The target is a DUF3293 domain-containing protein from Haloferula, possibly a single domain of the full protein. Its site spans helices and neighbouring loops, where arginines and lysines lie alongside methionines and aromatic side chains.

Target sequence: MSSTFPACYYDTRFRIEGAPTPWPDTCAIITAWNPMDRCWSRKMNVAADHRLRRLLERQHLKHFRASGQSPDGSHQEPGWAIVTNLGNALKIGKRYKQRAIWWVVDDELQLHSCLTGHQETVAGFAQRMV

Starting design, an 89-residue minibinder: MDFSDKDAVYRAMKEYVDEVKAGRLNSELAEDLLSFRRDLMDAYEAGEVDPARWNDAEQDAWFIFLGIAEEVDDSPNYAGIDFSEIFAQ

A model of the two together, with the target as the first chain:
């Protein structure tokens, strides 16, 4: 059947900063950048990112920087890797009007729709790290 | 309200922000502002509200209001909420 996500979601790479040792068994990757894939200014996107970080701190959720980027690195969206359950991760993605969140289980990189609940495996996560 | 009317949306957000700044947050105001946030974000999803086209003051009000609403939504007791970081934006 046809893909439910924009094509660029299937090519995304991740730049990770501050990951814990050992790496968490599961985590979500969520951005506040460009809600509904509508282009916001850098100022607005930075403000949205700060709002998401404050939510993570308020909920006492472990998090570290995880930025999605195009394969050549020319386009990137700052985000957060978040240690939480899938249900809470989806609630956060919905609050920030994201079409999807990433879900990492061991080395499996999954894409989860905030709009429909559709999920699919995309790749090995290590393969998508930069 | 008509969420395509930018001036009406801005006035509503400013009114909530002003009431919270004045220390008048209570359960009735909290319920009302959270209902407004829900409707506002539904309007955003539908394309009726486009803050990317707003001026700086209107965009600041957008983020200040949403920040307040998130603190209220995440905290069952309003009296202890520290809004100072939000207002420092």
């Amino acid at each position: 059947m046809s893909s439910t996500f924009p094509a660029c979601y299937y090519d995304t790479r991740f730049r990770i900063e501050g990951a814990p040792t050992p790496w968490p068994d599961t985590c979500a990757i969520i951005t506040a950048w460009n809600p509904m894939d509508r282009c916001w200014s850098r100022k607005m996107n930075v403000a949205a990112d700060h709002r998401l970080r404050r939510l993570l701190e308020r909920q006492h959720l472990k998090h570290f920087r995880a930025s999605g980027q195009s394969p050549d690195g020319s386009h990137q969206e700052p985000g957060w890797a978040i240690v939480t359950n899938l249900g809470n991760a989806l609630k956060i993605g919905k609050r920030y009007k994201q079409r999807a969140i990433w879900w990492v289980v061991d080395d499996e990189l999954q894409l989860h729709s905030c709009l429909t609940g559709h999920q699919e495996t995309v790749a090995g996560f290590a393969q998508r790290m930069v | 309200m008509d969420f395509s009317d930018k001036d009406a949306v801005y006035r509503a957000m400013k009114e909530y922000v002003d009431e919270v700044k004045a220390g008048r947050l209570n359960s009735e105001l909290a319920e009302d502002l959270l209902s407004f946030r829900r409707d506002l974000m539904d309007a955003y999803e539908a394309g009726e509200v486009d803050p990317a086209r707003w001026n700086d003051a209107e965009q600041d009000a957008w983020f200040i209001f949403l920040g307040i609403a998130e603190e209220v939504d995440d905290s069952p007791n309003y009296a202890g909420i520290d809004f100072s970081e939000i207002f420092a934006q």

All structures and binding outcomes here are computed predictions; none is measured. Each round makes changes to the binder, starting from the best design so far, called the reference.

Round 1 combines Gln59Ile, Phe63Tyr and Glu71Asp in helix 3, and predicted binding is much weaker. In the reference, Gln59 rests on target Met44, Phe63 lies against target Trp40, Met44, Ala47 and Ala48, and Glu71 pairs with target Arg54 and Arg58. The variant cannot be placed reliably, so its contacts are unknown.

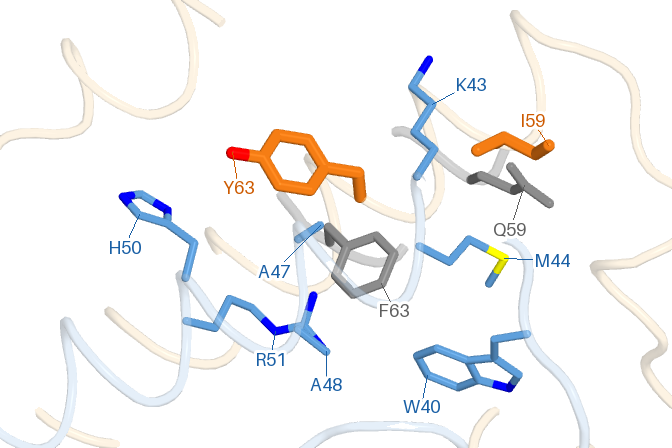
Phe63Tyr and Gln59Ile near target Trp40, Met44 and Ala47, with old side chains gray, new ones orange and target residues blue. These views use one predicted model apiece and draw its polar contacts as dashes; the text goes by what most predictions agree on, which may be fewer bonds.

With Asp60Asn, Glu70Ala and Glu85Leu, round 2 gives much weaker predicted binding. The replaced acids formed salt bridges to the target: Asp60 to Lys43, Glu70 to Arg51 and Arg58, and Glu85 to Arg54. No dependable pose emerges, plausibly because this basic surface needs the lost negative charge.

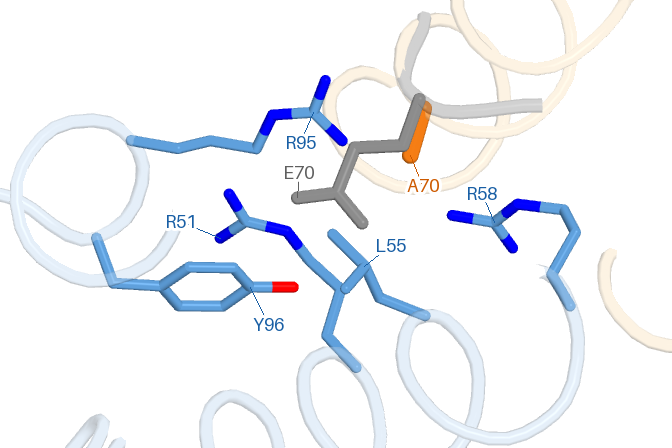
Glu70Ala, overlaid on the earlier pose, near target Arg51, Arg58, Arg95 and Tyr96.

Round 3 introduces Trp62Phe, Phe63Gln and Gly67Ser in helix 3. Predicted binding is stronger, and all three enter the reference. Whereas Trp62 only grazed target Trp40, the smaller Phe62 sits against both Trp40 and Met44. Gln63 gives up contact with target Trp40 and Ala48 but hydrogen-bonds to target Arg51, which Ser67 also meets. These gains appear to outweigh the salt bridges lost from binder Asp56 and Glu85, though no single change can be credited.

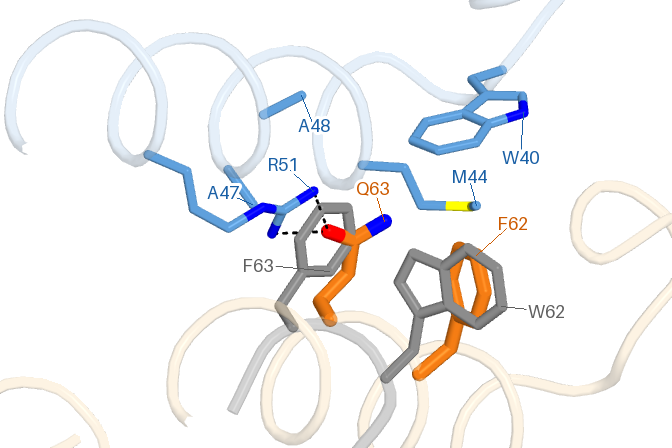
Phe63Gln and Trp62Phe beside target Trp40, Met44 and Arg51.

Tyr44Val, Glu45Ile and Val49Tyr make predicted binding much weaker in round 4. Tyr44, in helix 2, covered target Pro35, Met36, Arg38 and Trp40, hydrogen-bonding to Trp40 and the Pro35 backbone. Valine keeps only a backbone hydrogen bond to target Arg38. Ile45 loses the salt bridge to target Lys97, and Tyr49 adds no lasting contact to compensate.

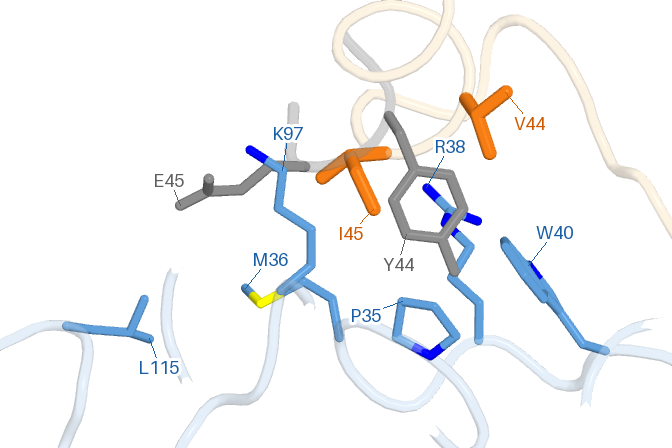
Glu45Ile and Tyr44Val beside target Pro35, Met36, Trp40 and Lys97.

Round 5 tests Tyr16Phe, Ala46Arg and Asn77Ser; predicted binding is essentially unchanged, and the reference stays. Positions 16 and 77 make no sustained target contact, while either residue at 46 merely brushes target Arg38.

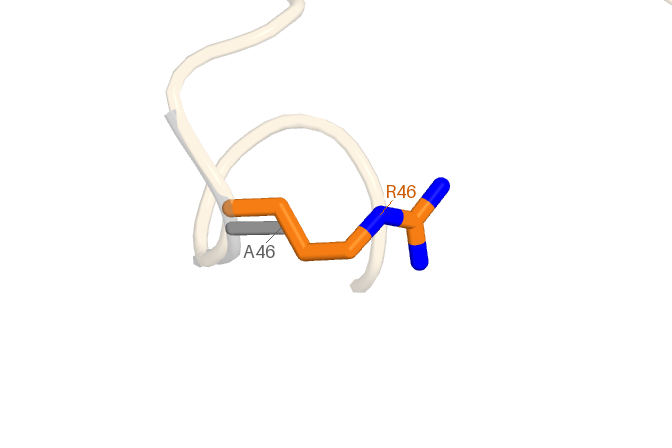
Ala46Arg, with no target residue near enough to draw.

After Arg37Tyr, Ala52Ser and Pro76Gly in round 6, predicted binding is stronger, and this variant becomes the reference. Tyr37 removes a positive charge from helix 2 near target Arg95, which may relieve repulsion. In the loops, Ser52 skims target Cys39, Trp40 and Met44, and Gly76 stays off the interface. Binder Glu70 also gains a salt bridge to target Arg51. The contribution of each change is unresolved.

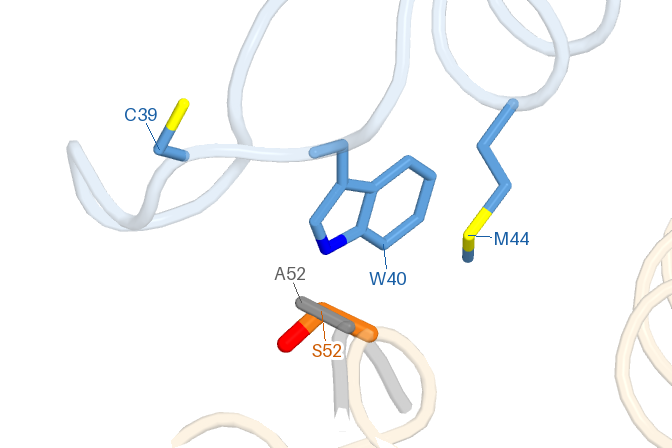
Ala52Ser near target Cys39, Trp40 and Met44.

Round 7 brings Glu45Asn, Leu66Phe and Glu71Asp, with much weaker predicted binding. The shorter, neutral Asn45 retains only a hydrogen bond to target Lys97, and neighbouring binder Tyr44 loses its hold on target Pro35 and Met36. Phe66 and Asp71 still reach the target's arginines, which suggests that the damage lies mainly at helix 2.

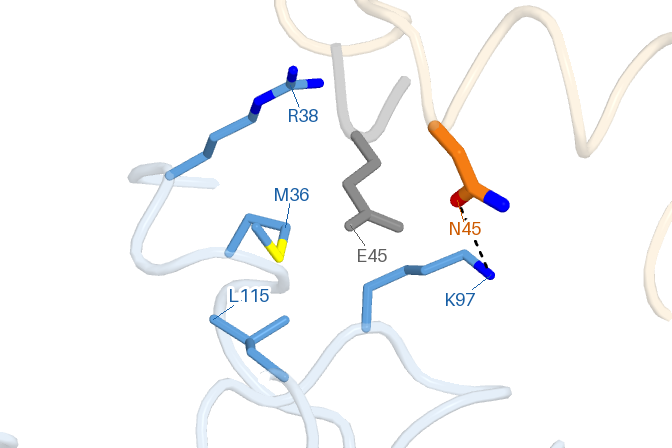
Glu45Asn near target Met36, Arg38 and Lys97.

Ser75Asn, Tyr78Phe and Phe87Leu leave predicted binding about level in round 8 and are not kept. These loop and helix 4 positions have no persistent target contact before or after.

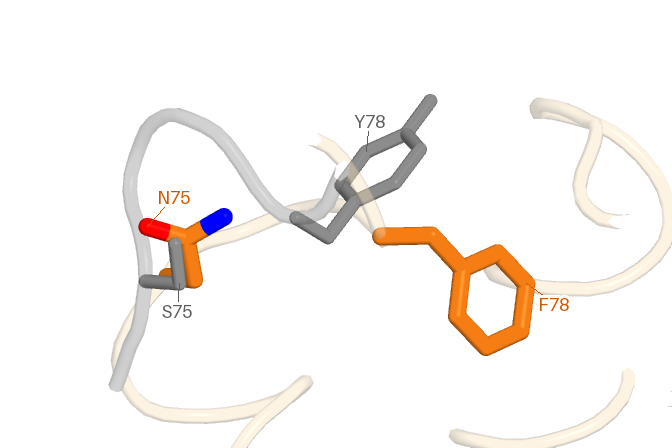
Ser75Asn and Tyr78Phe, with no target residue within drawing range.

Round 9 applies Pro51Tyr, Leu66Asp and Glu70Gln, and predicted binding becomes much weaker. The binder adopts a different pose, with Tyr51 on target Met36 and Asp66 paired with target Lys97. Gln70 resembles glutamate in shape but cannot form its salt bridge to target Arg51, which may have helped anchor the earlier pose.

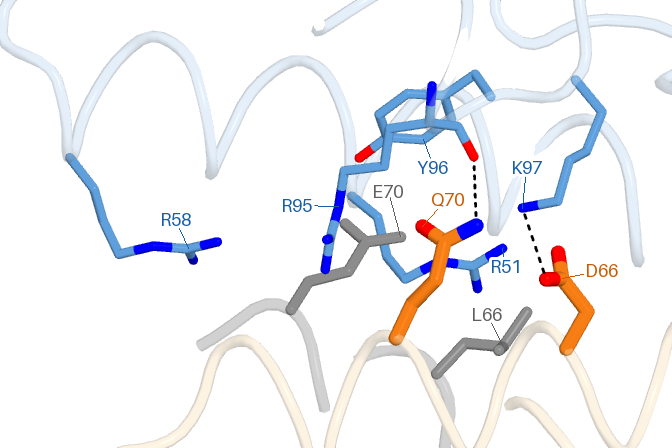
Glu70Gln and Leu66Asp with target Arg51, Arg95, Tyr96 and Lys97.

For Pro51Met, Gln63Ile and Leu66Glu in round 10, predicted binding is weaker. Ile63 exchanges hydrogen bonds to target Arg51 and the Met44 backbone for nonpolar contact, while Met51 remains peripheral. Glu66 adds a salt bridge to target Arg51, so the contacts do not clearly explain the decline.

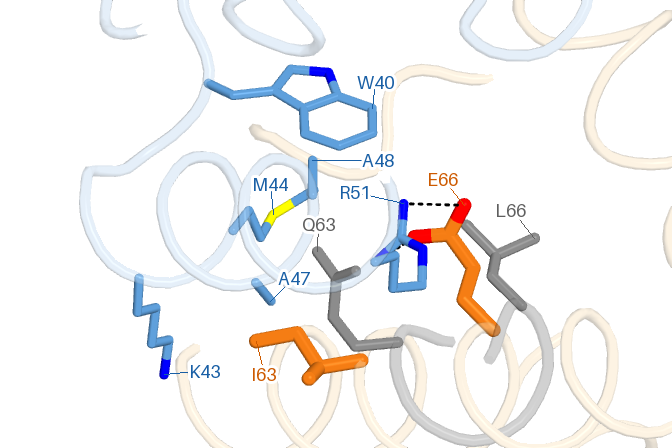
Gln63Ile and Leu66Glu beside target Met44, Ala47 and Arg51.

Round 11, with Gln59Met, Glu70Tyr and Asp73Lys, yields much weaker predicted binding. Glu70 and Asp73 paired with target Arg51 and Arg95, respectively, whereas the variant finds no reliable placement. A bulky ring and a positive charge probably suit this arginine cluster poorly.

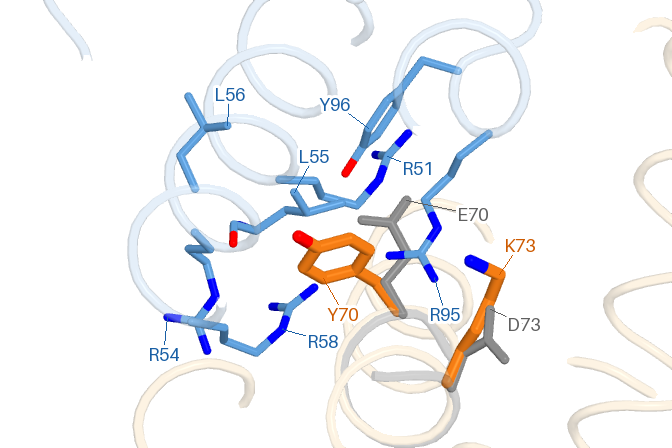
Glu70Tyr and Asp73Lys, overlaid on the earlier pose, near target Arg51, Arg58 and Arg95.

Glu45Gln, Leu66Ile and Glu71Ala lead to weaker predicted binding in round 12. Gln45 preserves glutamate's packing, but its salt bridge to target Lys97 becomes a hydrogen bond. Ala71 loses the bridge to target Arg58, while Ile66 still lies against target Arg51. Either the lost charge or isoleucine's branched shape could contribute.

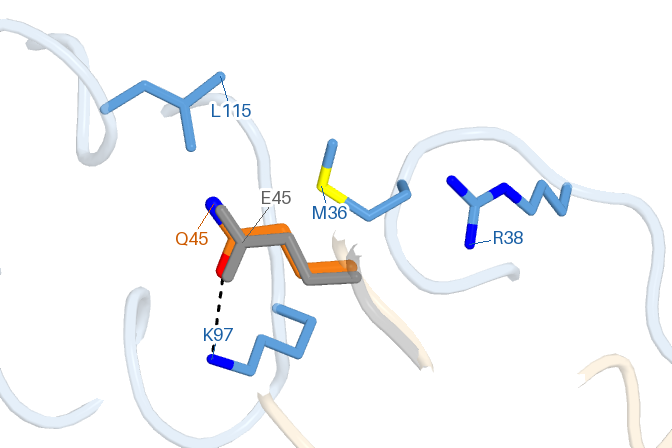
Glu45Gln beside target Met36, Arg38 and Lys97.

In round 13, the changes are Leu66Phe, Asp74Asn and Glu85Arg, and predicted binding is much weaker. Asp74 bridged target Arg58 and Arg95; Asn74 manages only a hydrogen bond to the latter. Arg85 puts a positive charge near target Arg54, and Phe66 stays against target Arg51. Poorer charge matching is a likely cause.

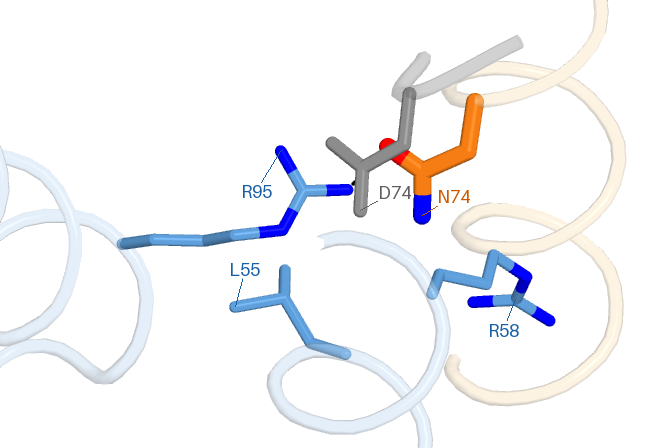
Asp74Asn near target Leu55, Arg58 and Arg95.

Round 14 gives the binder Arg38Tyr, Gln63Leu and Ser67Ala. Predicted binding holds about steady, and the reference is retained. Tyr38 is off the interface, Leu63 rests on target Met44 and Ala47, and Ala67 still meets target Arg51. The hydrogen bonds of Gln63 therefore seem replaceable by suitable packing.

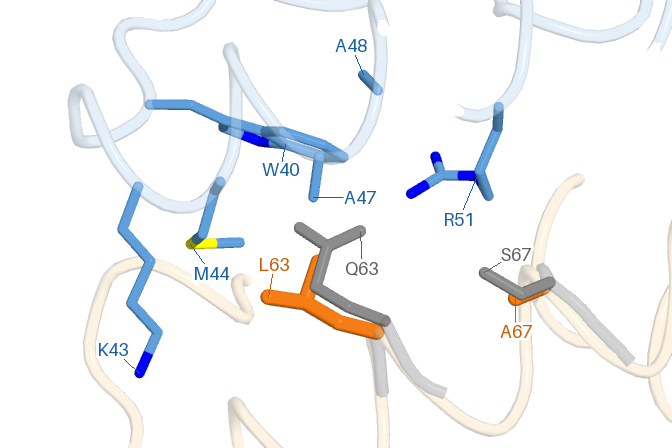
Gln63Leu and Ser67Ala beside target Met44, Ala47 and Arg51.

With Glu45Ile, Ala46Val and Pro51Lys in round 15, predicted binding is much weaker. Ile45 still touches target Lys97 but loses both that salt bridge and the contact with target Met36. Val46 stays marginal, and the contacts Lys51 makes with target Trp40 and Met44 apparently do not compensate.

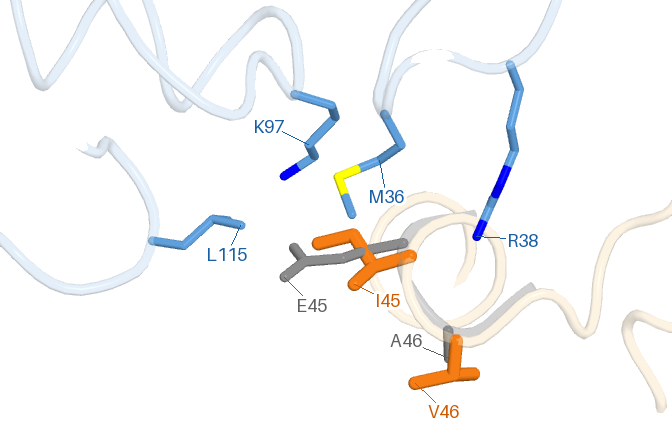
Glu45Ile and Ala46Val near target Met36, Arg38 and Lys97.

Leu66Phe, Glu70Val and Gln89Leu follow in round 16, leaving predicted binding much weaker. Val70 loses glutamate's contacts with target Arg51, Arg95 and Tyr96. The pose shifts, bringing Phe66 to target Pro35, Trp40 and Lys97 and Leu89 to target Arg51, while binder Glu45 loses its salt bridge.

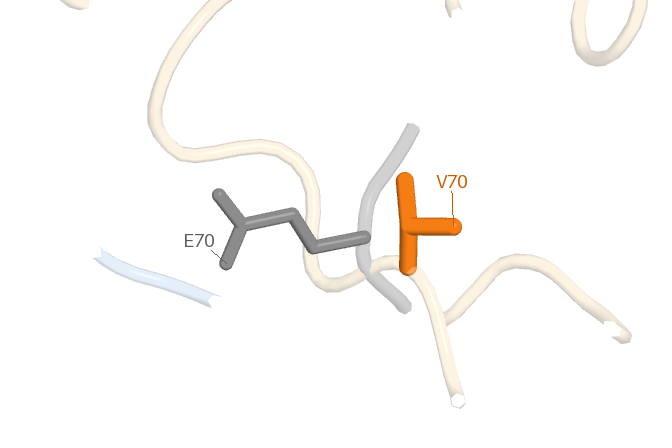
Glu70Val, with the old binder overlaid on the new pose and no target residue close enough to draw.

Round 17 combines Glu45Pro, Glu70Leu and Ile86Val for much weaker predicted binding. Leu70 lies against target Arg51 and Arg95 but offers neither a charge nor the hydrogen bond to target Tyr96. Pro45 loses target Lys97 and may strain helix 2, while Val86 gives up only a faint contact.

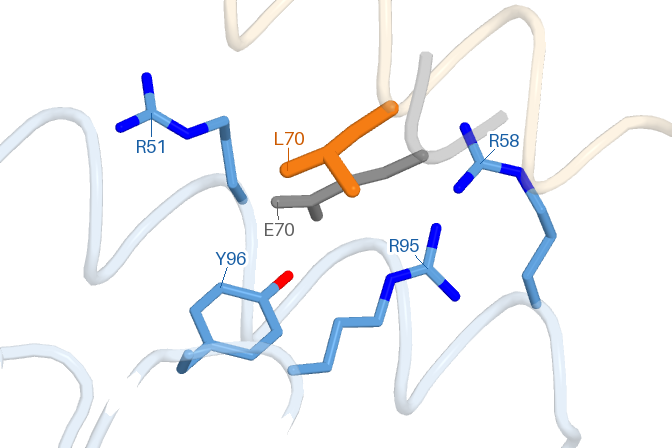
Glu70Leu among target Arg51, Arg58, Arg95 and Tyr96.

Under Met41Lys, Asp60Tyr and Glu70Asp in round 18, predicted binding is much weaker. No trustworthy pose is obtained, so explanations are tentative. Lys41 puts a positive charge where methionine met target Lys97, Tyr60 removes the partner of target Lys43, and Asp70 keeps its charge but has less reach.

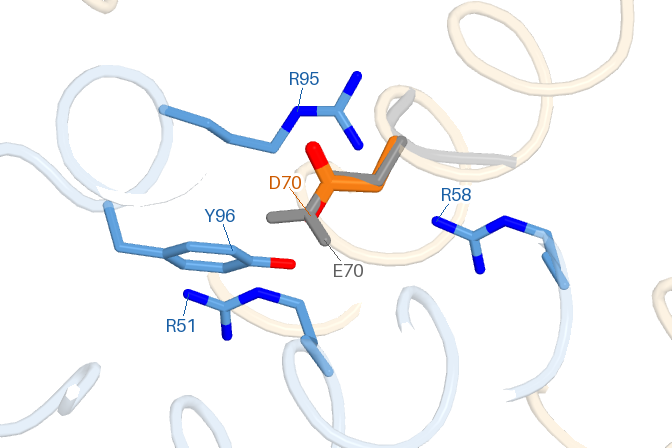
Glu70Asp, overlaid on the earlier pose, near target Arg51, Arg95 and Tyr96.

Round 19 makes Ser52Ala, Glu71Ala and Glu85Asp; predicted binding is about the same, and none is kept. Positions 52 and 85 remain at the fringe. Ala71 loses the salt bridge to target Arg58 at little apparent cost, suggesting that the decline in round 12 owes more to Glu45Gln or Leu66Ile.

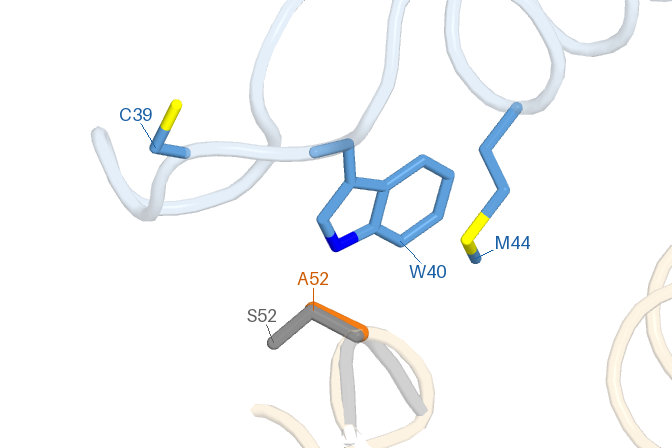
Ser52Ala near target Cys39, Trp40 and Met44.

The best design is the round 6 variant, carrying Arg37Tyr, Ala52Ser, Trp62Phe, Phe63Gln, Gly67Ser and Pro76Gly. Its predicted binding is much stronger than that of the starting design, and its interface is modelled with confidence.

Final sequence: MDFSDKDAVYRAMKEYVDEVKAGRLNSELAEDLLSFYRDLMDAYEAGEVDPSRWNDAEQDAFQIFLSIAEEVDDSGNYAGIDFSEIFAQ

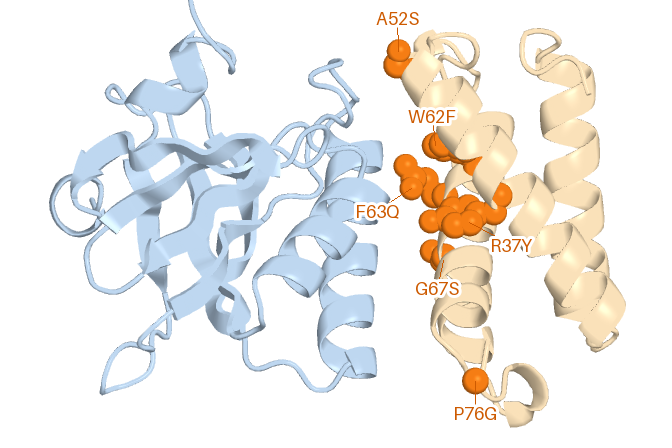
The final complex, with the target pale blue, the binder pale orange and side chains that differ from the start as orange spheres.

The predictions favor a binder that meets this basic site with acids and covers its nonpolar patch with aromatic rings, although no change is tested alone. On helix 2, they favor Tyr44 against target Pro35, Met36 and Trp40, with Met41 and Glu45 at target Lys97. On helix 3, they favor Glu70 among target Arg51, Arg95 and Tyr96, supported by Asp73 and Asp74 at the arginine cluster and Asp60 at target Lys43. Phe62 suits target Trp40 and Met44, while Leu66 and a small residue at 67 suit target Arg51. Position 63 accepts glutamine or leucine, and the charge at 71 appears dispensable.

Every variant that replaces Tyr44, Glu45, Leu66 or Glu70 has weaker predicted binding, even when the substitute is chemically similar. The predictions therefore favor preserving these residues and avoiding positive charges opposite target Arg54, Arg95 and Lys97.